The binder covers a surface of the bacterial putative mRNA interferase YoeB where a strand near the N-terminus lies beside a helical face. The strand offers backbone groups for hydrogen bonding, while the helices present hydrophobic side chains bordered by lysines. The binder is a 124-residue nanobody.

Target sequence: MMYSLEFTSSAIEDLKWLKKTDQNAYKKVQKLLLELIEHPTTGTGKPELKKYNLSGLYSRRITQKHRLVYQINGETVNVLVLSAAGHYDDK

Starting binder: QVQLVESGGGMVQPGGSLRLSCAASGFTFSDYFMAWVRRAPGKGPEWVSTIFEVIDMIYYADSVKGRFTISRDNAKNTLYLQMNSLKPEDTALYYCARARGFIGPDPISGLDYWGQGTQVTVSS

A model of the two together, with the target as the first chain:
């Protein structure tokens, strides 16, 4: 099943920042985003459900410094990327 | 104003190659998903490929995967489609388009501006 992939303005800013400042994280996030389109709940980066429901908040590890945080809506077959830099748990 | 202008189409024999270009202006090119869509004679639009500049994410329709390569040059605000191993079924009017996101089940529905197209004809 192929999901839609959309980004918040904050997520776009995070991705541009990673591209400029952390090439390791940038390469990792590219791979993670490809996985989200095909299998948003499984794969690399230790996917972790933060809310218990079909439309859940998930995170994956990009690096020790950065997490990819996204929301899945199974009814609309959509992934919304919320952030791609820092630890959202620490904010 | 947003402008997308395609070029590089033409007539080619089966097995041949063409490179399409799309000149973009009037918006921040790097903030958008860019796509190629084609319309064969008598048919509706068919999504071909999408690229997202921010992280260089690239997707292809199954019918062109392995034969077509999407790319872009930010310094020139230009989108490209390298088409190799062309088949008669690739004959179509090819459009450059942009989107705010990638709609996986229906990649065409997310496209908010289209160029006028460039014709590709593959025949003996």
């Amino acid at each position: 099943m192929m999901y839609s992939l959309e980004f918040t303005s904050s997520a776009i800013e995070d991705l541009k920042w990673l591209k400029k400042t952390d090439q390791n994280a940038y390469k990792k996030v590219q791979k993670l985003l490809l996985e989200l389109i095909e299998h948003p709940t499984t794969g690399t980066g230790k996917p972790e459900l933060k809310k218990y429901n079909l439309s859940g908040l998930y995170s994956r590890r990009i690096t020790q410094k950065h997490r990819l945080v996204y929301q899945i809506n199974g009814e609309t077959v959509n992934v919304l990327v919320l952030s791609a830099a820092g630890h959202y748990d620490d904010k | 104003q947003v402008q997308l202008v395609e070029s590089g189409g033409g007539m080619v024999q089966p097995g041949g190659s063409l490179r399409l270009s799309c000149a973009a202006s009037g918006f921040t090119f790097s903030d958008y998903f860019m796509a190629w869509v084609r319309r064969a004679p008598g048919k509706g639009p068919e999504w071909v490929s999408t690229i997202f500049e921010v992280i260089d994410m690239i997707y292809y329709a199954d019918s062109v995967k392995g034969r077509f390569t999407i790319s872009r040059d930010n310094a020139k605000n230009t989108l490209y489609l390298q088409m190799n191993s062309l088949k008669p079924e690739d004959t179509a009017l090819y459009y450059c388009a942009r989107a705010r996101g990638f709609i996986g089940p229906d990649p065409i529905s997310g496209l908010d501006y289209w160029g006028q197209g460039t014709q590709v004809t593959v025949s003996s």

Every structure and binding effect described here is computed, not measured. Residues are numbered sequentially along each chain, not by an antibody scheme.

At the start, the binder's CDR3 lies along target residues M2 to L5, and CDR2 meets the helices around I12, L15, Y26 and L33. CDR1 reaches target F7 and K16. Each mutant is built on the current lead and ranked against it, beginning with the starting binder.

## Mutant 1: I55L and G104Y

In CDR2, I55 rests against target L15, Y26 and L33, and its backbone hydrogen-bonds to Y26 and Q30. In CDR3, G104 only grazes target M2, Y3 and S4. In simulations of the complex, the double mutant is predicted to bind far more favorably than the starting binder and becomes the current lead.

L55 keeps L15, L33 and the Q30 bond, gives up Y26 and reaches target F7. Y104 lies against M2, with a backbone hydrogen bond to S4. Elsewhere, binder S30 gains a bond to target K16 and binder I103 meets E6, while binder F52 leaves F7. Better hydrophobic coverage probably helps, though the edits cannot be credited separately.

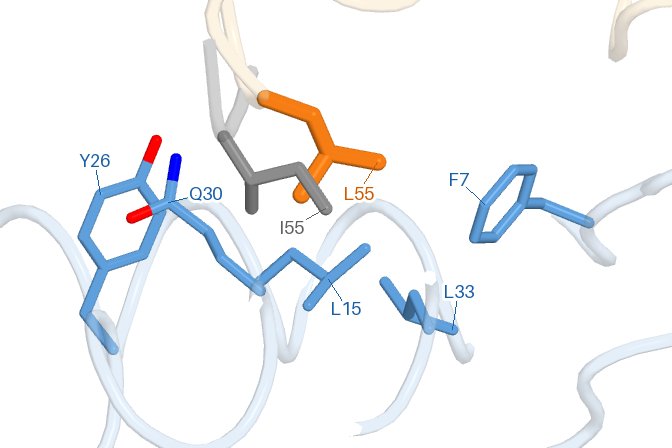
I55L among target F7, L15, Y26, Q30 and L33, with the old side chain gray, the new one orange and the target's residues blue. Throughout, dashed lines are the polar contacts of just the one model drawn; the discussion ignores those that don't recur across predictions.

## Mutant 2: F52H

F52 in CDR2 sits against I12 on a target helix. The F52H mutant is predicted to engage the target less strongly than the current lead. H52 hardly reaches I12, suggesting that a smaller, more polar ring covers this aliphatic side chain poorly.

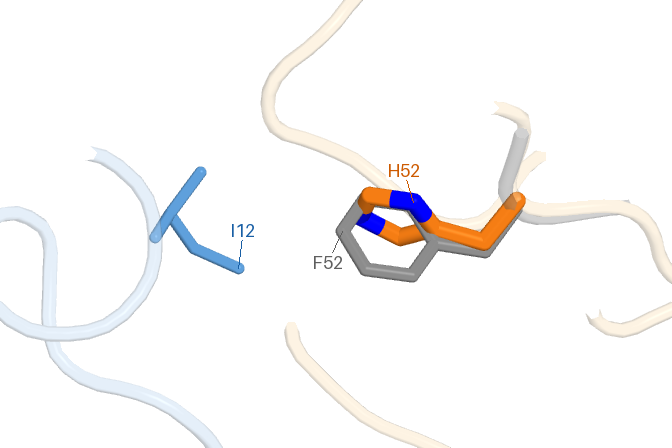
F52H beside target I12.

## Mutant 3: F52L and R100Y

Binder F52 and R100 both touch target I12. R100, in CDR3, also pairs its backbone with that of target F7 and hydrogen-bonds to S9. Predicted affinity is far lower than the current lead's. The mutant cannot be placed reliably on the target, so its contacts and each edit's share of the loss are unknown.

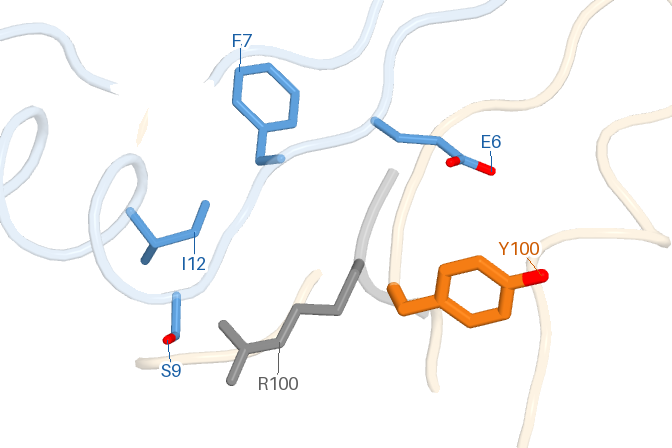
R100Y with target E6, F7, S9 and I12.

## Mutant 4: V54W and G101I

V54 in CDR2 nestles against target L15 and K16, with a backbone hydrogen bond to Y26. G101 in CDR3 skims target L5, E6 and F7. Simulations predict that this mutant binds far less favorably than the current lead. No dependable complex emerges. Both edits add bulk close to the target, so crowding at either site is plausible.

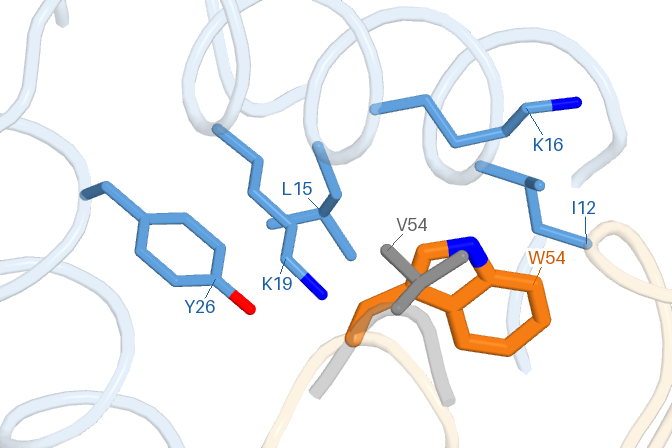
V54W with target I12, L15, K16, K19 and Y26.

## Mutant 5: G101F and Y104F

Binder G101 lies lightly along the target strand, while Y104 touches target M2 and bonds through its backbone to S4. The modelled mutant engages the target far less strongly than the current lead.

F101 meets target E6, which binder I103 no longer touches, and F104 keeps M2 but loses the S4 bond. A ring in place of glycine may shift the loop along the strand, although this pair does not isolate the cause.

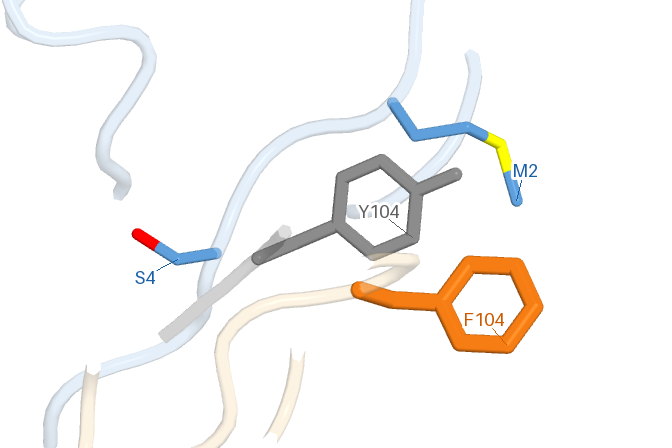
Y104F beside target M2 and S4.

## Mutant 6: F102I and Y104P

F102 in CDR3 pairs backbone to backbone with target L5, and Y104 holds target M2 and S4. The mutant's computed affinity is lower than the current lead's.

I102 preserves the L5 bond and P104 still touches M2, but the S4 bond and binder I103's contact with E6 disappear. Proline restricts the backbone and lacks an amide hydrogen, which could explain this, though F102I may also contribute.

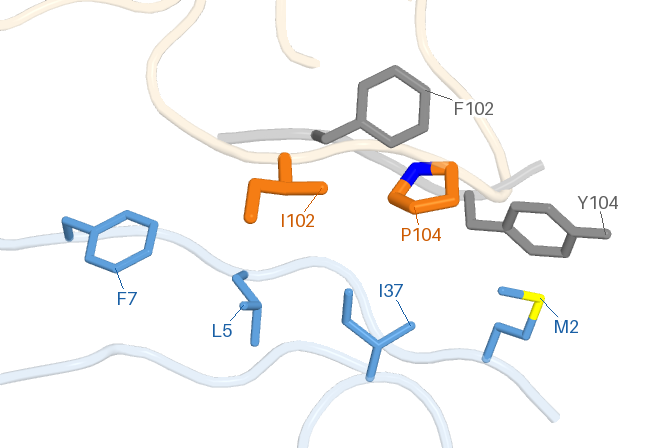
Y104P and F102I with target M2, L5, F7 and I37, the old binder laid onto the new pose.

## Mutant 7: R100Y

This edit, now alone, replaces the binder arginine that contacts target F7, S9 and I12. In the modelled complex, the mutant binds far less favorably than the current lead. Its position on the target is uncertain, showing that R100Y can unsettle the model without F52L. A rigid ring may be unable to follow arginine's flexible, polar reach.

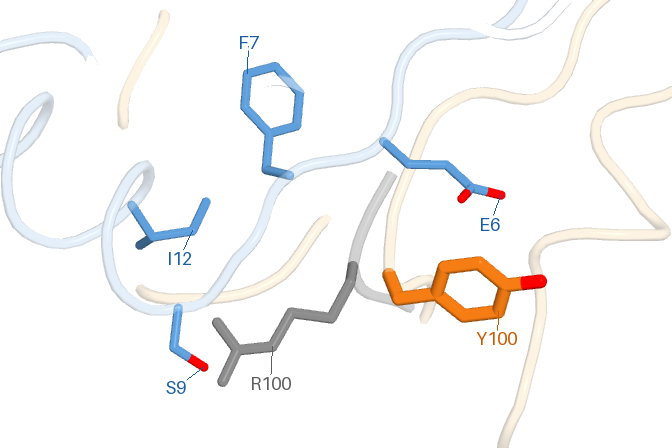
R100Y near target E6, F7, S9 and I12.

## Mutant 8: D31L and R100F

D31 in CDR1 touches target I12 and forms a salt bridge with K16, while R100 bonds to target F7 and S9. The mutant is predicted to engage the target far less strongly than the current lead. There is no trustworthy structure to inspect. Both edits put hydrophobic groups where charged residues made polar contacts, so either could be costly.

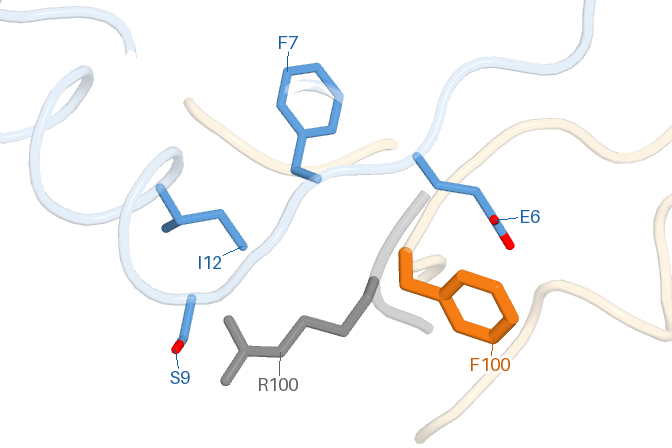
R100F near target E6, F7, S9 and I12.

## Mutant 9: F102Y

Binder F102 holds target L5 through a hydrogen bond between backbones. Predicted affinity is about the same as that of the current lead, which stays in place. Y102 makes the same bond, and the added hydroxyl appears to matter little.

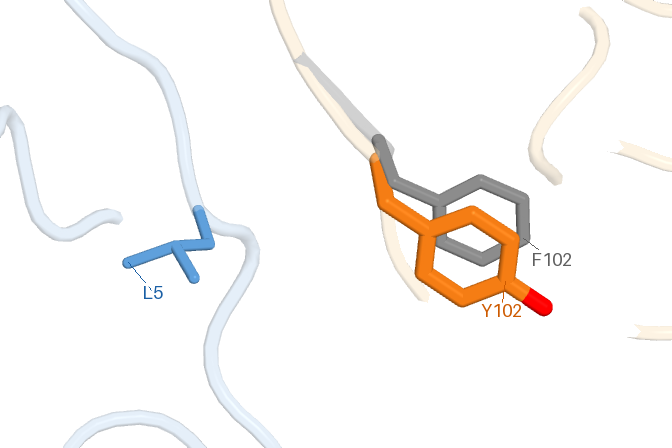
F102Y beside target L5.

## Mutant 10: D31N

Binder D31 rests on target I12 and pairs its charge with K16. In simulations, the D31N mutant is predicted to bind less favorably than the current lead.

N31 keeps I12, but its link to K16 is now a hydrogen bond. Binder D56 also loses its salt bridge with target K19, while R100 gains packing against target F7. Since asparagine is close to aspartate in shape, the missing negative charge is the likely cause.

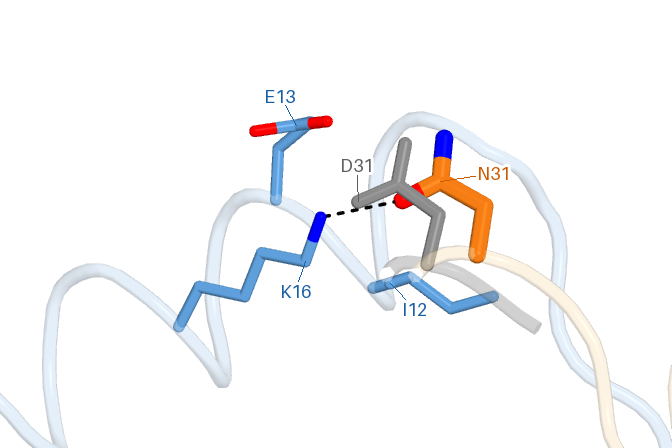
D31N with target I12, E13 and K16.

## Mutant 11: V54E and R100Y

Binder V54 contacts target L15, K16 and Y26, and binder R100 spans F7, S9 and I12. The modelled mutant engages the target far less strongly than the current lead. It settles into no credible arrangement. R100Y alone does likewise, so little can be inferred about V54E except that it offers no rescue.

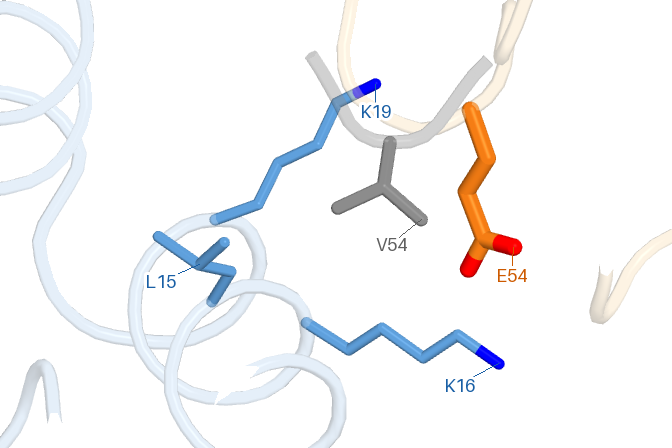
V54E with target L15, K16 and K19.

## Mutant 12: E53D

E53 in CDR2 meets target K19 through both a salt bridge and a backbone hydrogen bond. The mutant's predicted affinity is higher than the current lead's, and E53D is carried forward.

D53 keeps the backbone bond but loses the salt bridge, so these contacts do not explain the gain. The shorter side chain may suit the loop better while keeping a negative charge near the lysines.

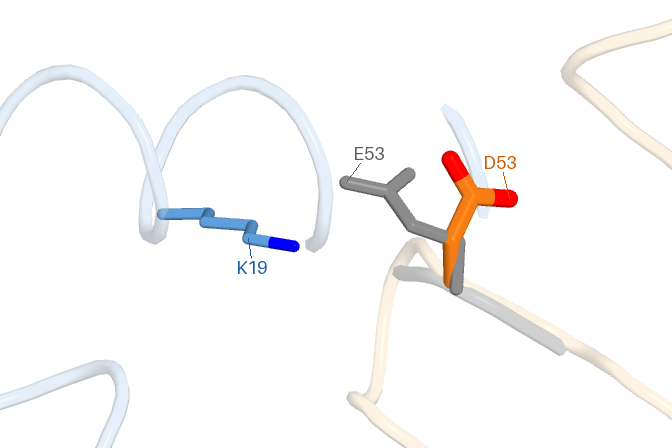
E53D beside target K19.

## Mutant 13: R100G and Y104R

In the current lead, R100 bonds to target F7 and S9. Y104 now covers target M2, Y3 and I37, with its backbone bonded to S4. In the computed complex, the double mutant binds far less favorably than the current lead.

G100 merely brushes E6 and F7, and R104 retains M2 and S4 but loses Y3 and I37. Lost hydrogen bonds and lost aromatic packing probably both count.

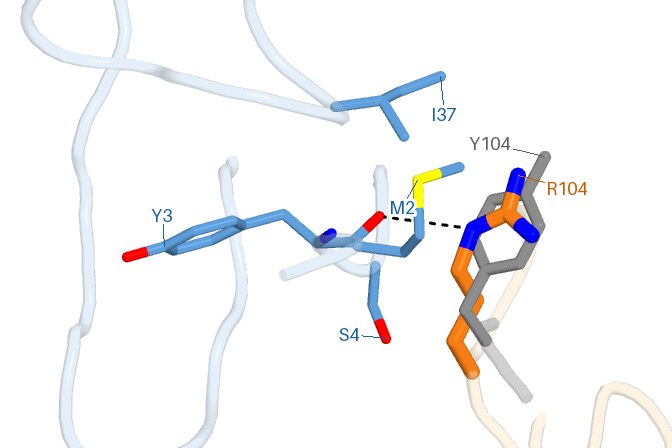
Y104R with target M2, Y3, S4 and I37.

## Mutant 14: S30Q and F102S

S30 in CDR1 hydrogen-bonds to target K16, and F102 pairs with the backbone of target L5. This mutant is expected to engage the target less strongly than the current lead.

Q30 scarcely reaches K16, and binder D31 ends up near the like-charged target E13. S102 keeps the L5 bond, but R100 loses its backbone bond to target F7 and I103 leaves target S4 and E6. Both loops seem disturbed, so neither edit can be singled out.

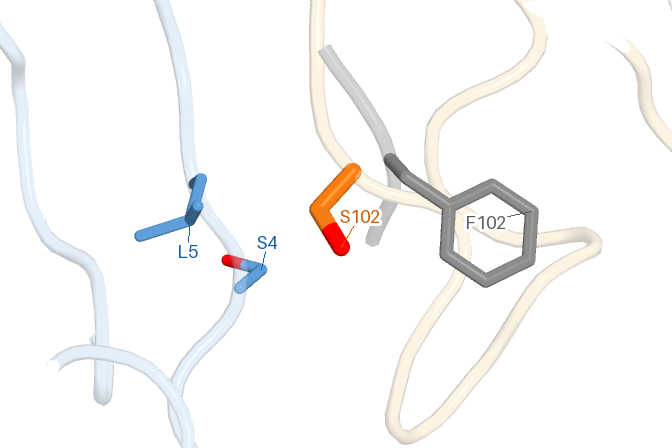
F102S beside target S4 and L5.

## Mutant 15: S30T and D56W

Binder S30 bonds to target K16. D56 in CDR2 forms a salt bridge with target K19 and a hydrogen bond to Y26. Computed affinity is lower than the current lead's.

T30 keeps the K16 bond. W56 lies against Y26 and Q30 but makes neither polar contact, and binder D53 loses its backbone bond to K19. The weakened polar network around K19 is a likely reason, though S30T is not tested separately.

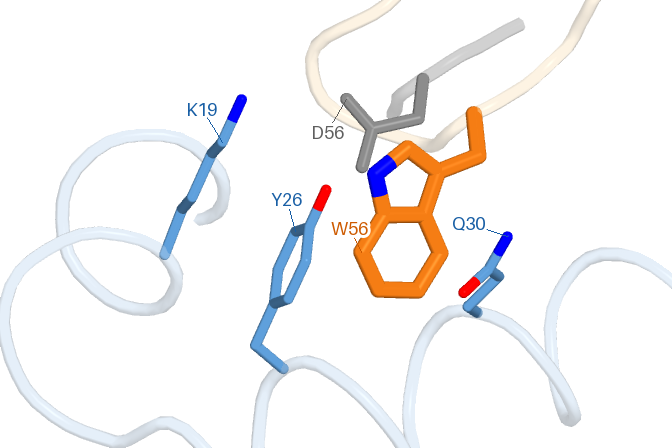
D56W with target K19, Y26 and Q30.

## Mutant 16: D31T

The edit replaces the binder aspartate that touches target I12 and bridges to K16. From simulations, the mutant is expected to bind far less favorably than the current lead. Its placement is too uncertain for contacts to be read. As with D31N, the charge is gone, and threonine's branching near the backbone may add a problem of shape.

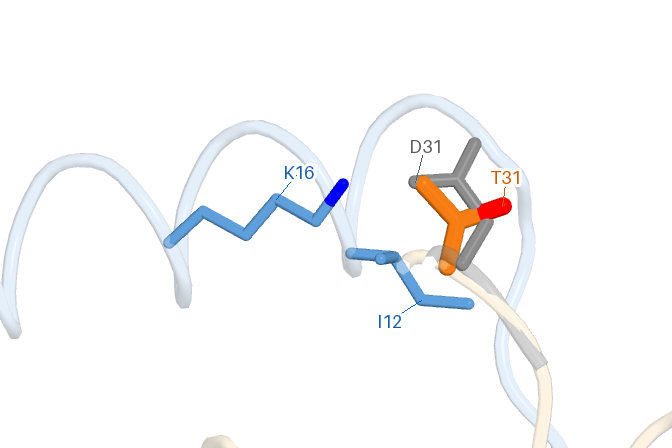
D31T with target I12 and K16, the mutant laid onto the earlier design's pose.

## Mutant 17: I103F and Y104F

In CDR3, I103 lies across target S4 and E6, while Y104 covers target M2, Y3 and I37 and bonds to S4. The mutant is predicted to engage the target more strongly than the current lead, and both edits are kept.

The phenylalanines preserve all these contacts, and R100 gains a further hydrogen bond to the backbone of target F7. A broader side chain at 103 may seat the loop better, and position 104 appears not to need a hydroxyl, but neither edit is isolated. Y104F also occurs in mutant 5, which makes G101F the likelier problem there.

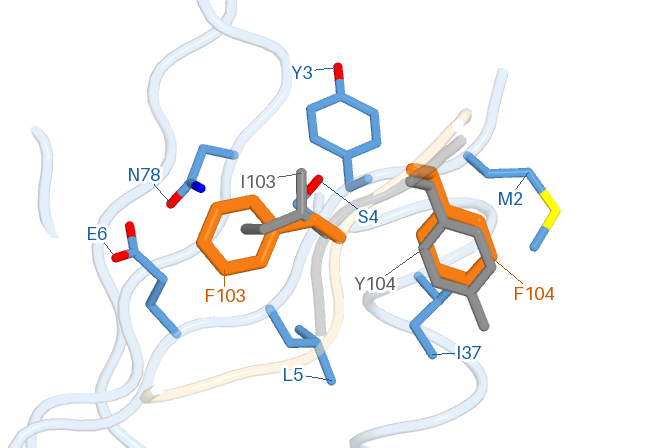
I103F and Y104F with target M2, Y3, S4, L5, E6, I37 and N78.

## The final lead

Mutant 17 ranks highest in the series and is predicted to bind far more favorably than the start. It carries E53D, I55L, I103F and G104F, the last by way of tyrosine.

Final sequence: QVQLVESGGGMVQPGGSLRLSCAASGFTFSDYFMAWVRRAPGKGPEWVSTIFDVLDMIYYADSVKGRFTISRDNAKNTLYLQMNSLKPEDTALYYCARARGFFFPDPISGLDYWGQGTQVTVSS

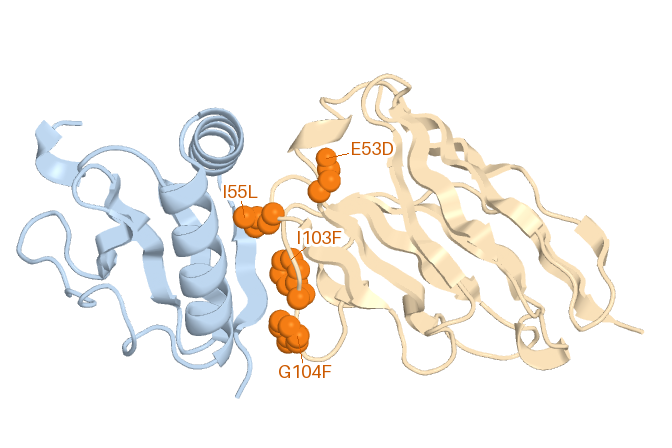
The whole final complex, with the target pale blue, the binder pale orange and the side chains that differ from the start as orange spheres.

## What this target wants

Along the target strand, the predictions favor a CDR3 whose backbone bonds to F7, L5 and S4 from positions 100, 102 and 104. They favor arginine at 100, which also reaches target S9, and either phenylalanine or tyrosine at 102. The preferred pair at 103 and 104 is two phenylalanines, one over target S4 and E6 and the other on M2, Y3 and I37.

On the helices, they favor a hydrophobic center, with binder F52 on target I12, V54 on L15, and L55 among L15, L33 and the strand's F7. The rim is best kept polar and acidic, with binder S30 and D31 at target K16, and D53 and D56 at K19.

Single edits argue against removing the charge at binder position 31, or placing histidine at 52 or tyrosine at 100. Paired edits warn, less conclusively, against other replacements for R100, bulky residues at 54, 56 or 101, and nonaromatic residues at 102 or 104.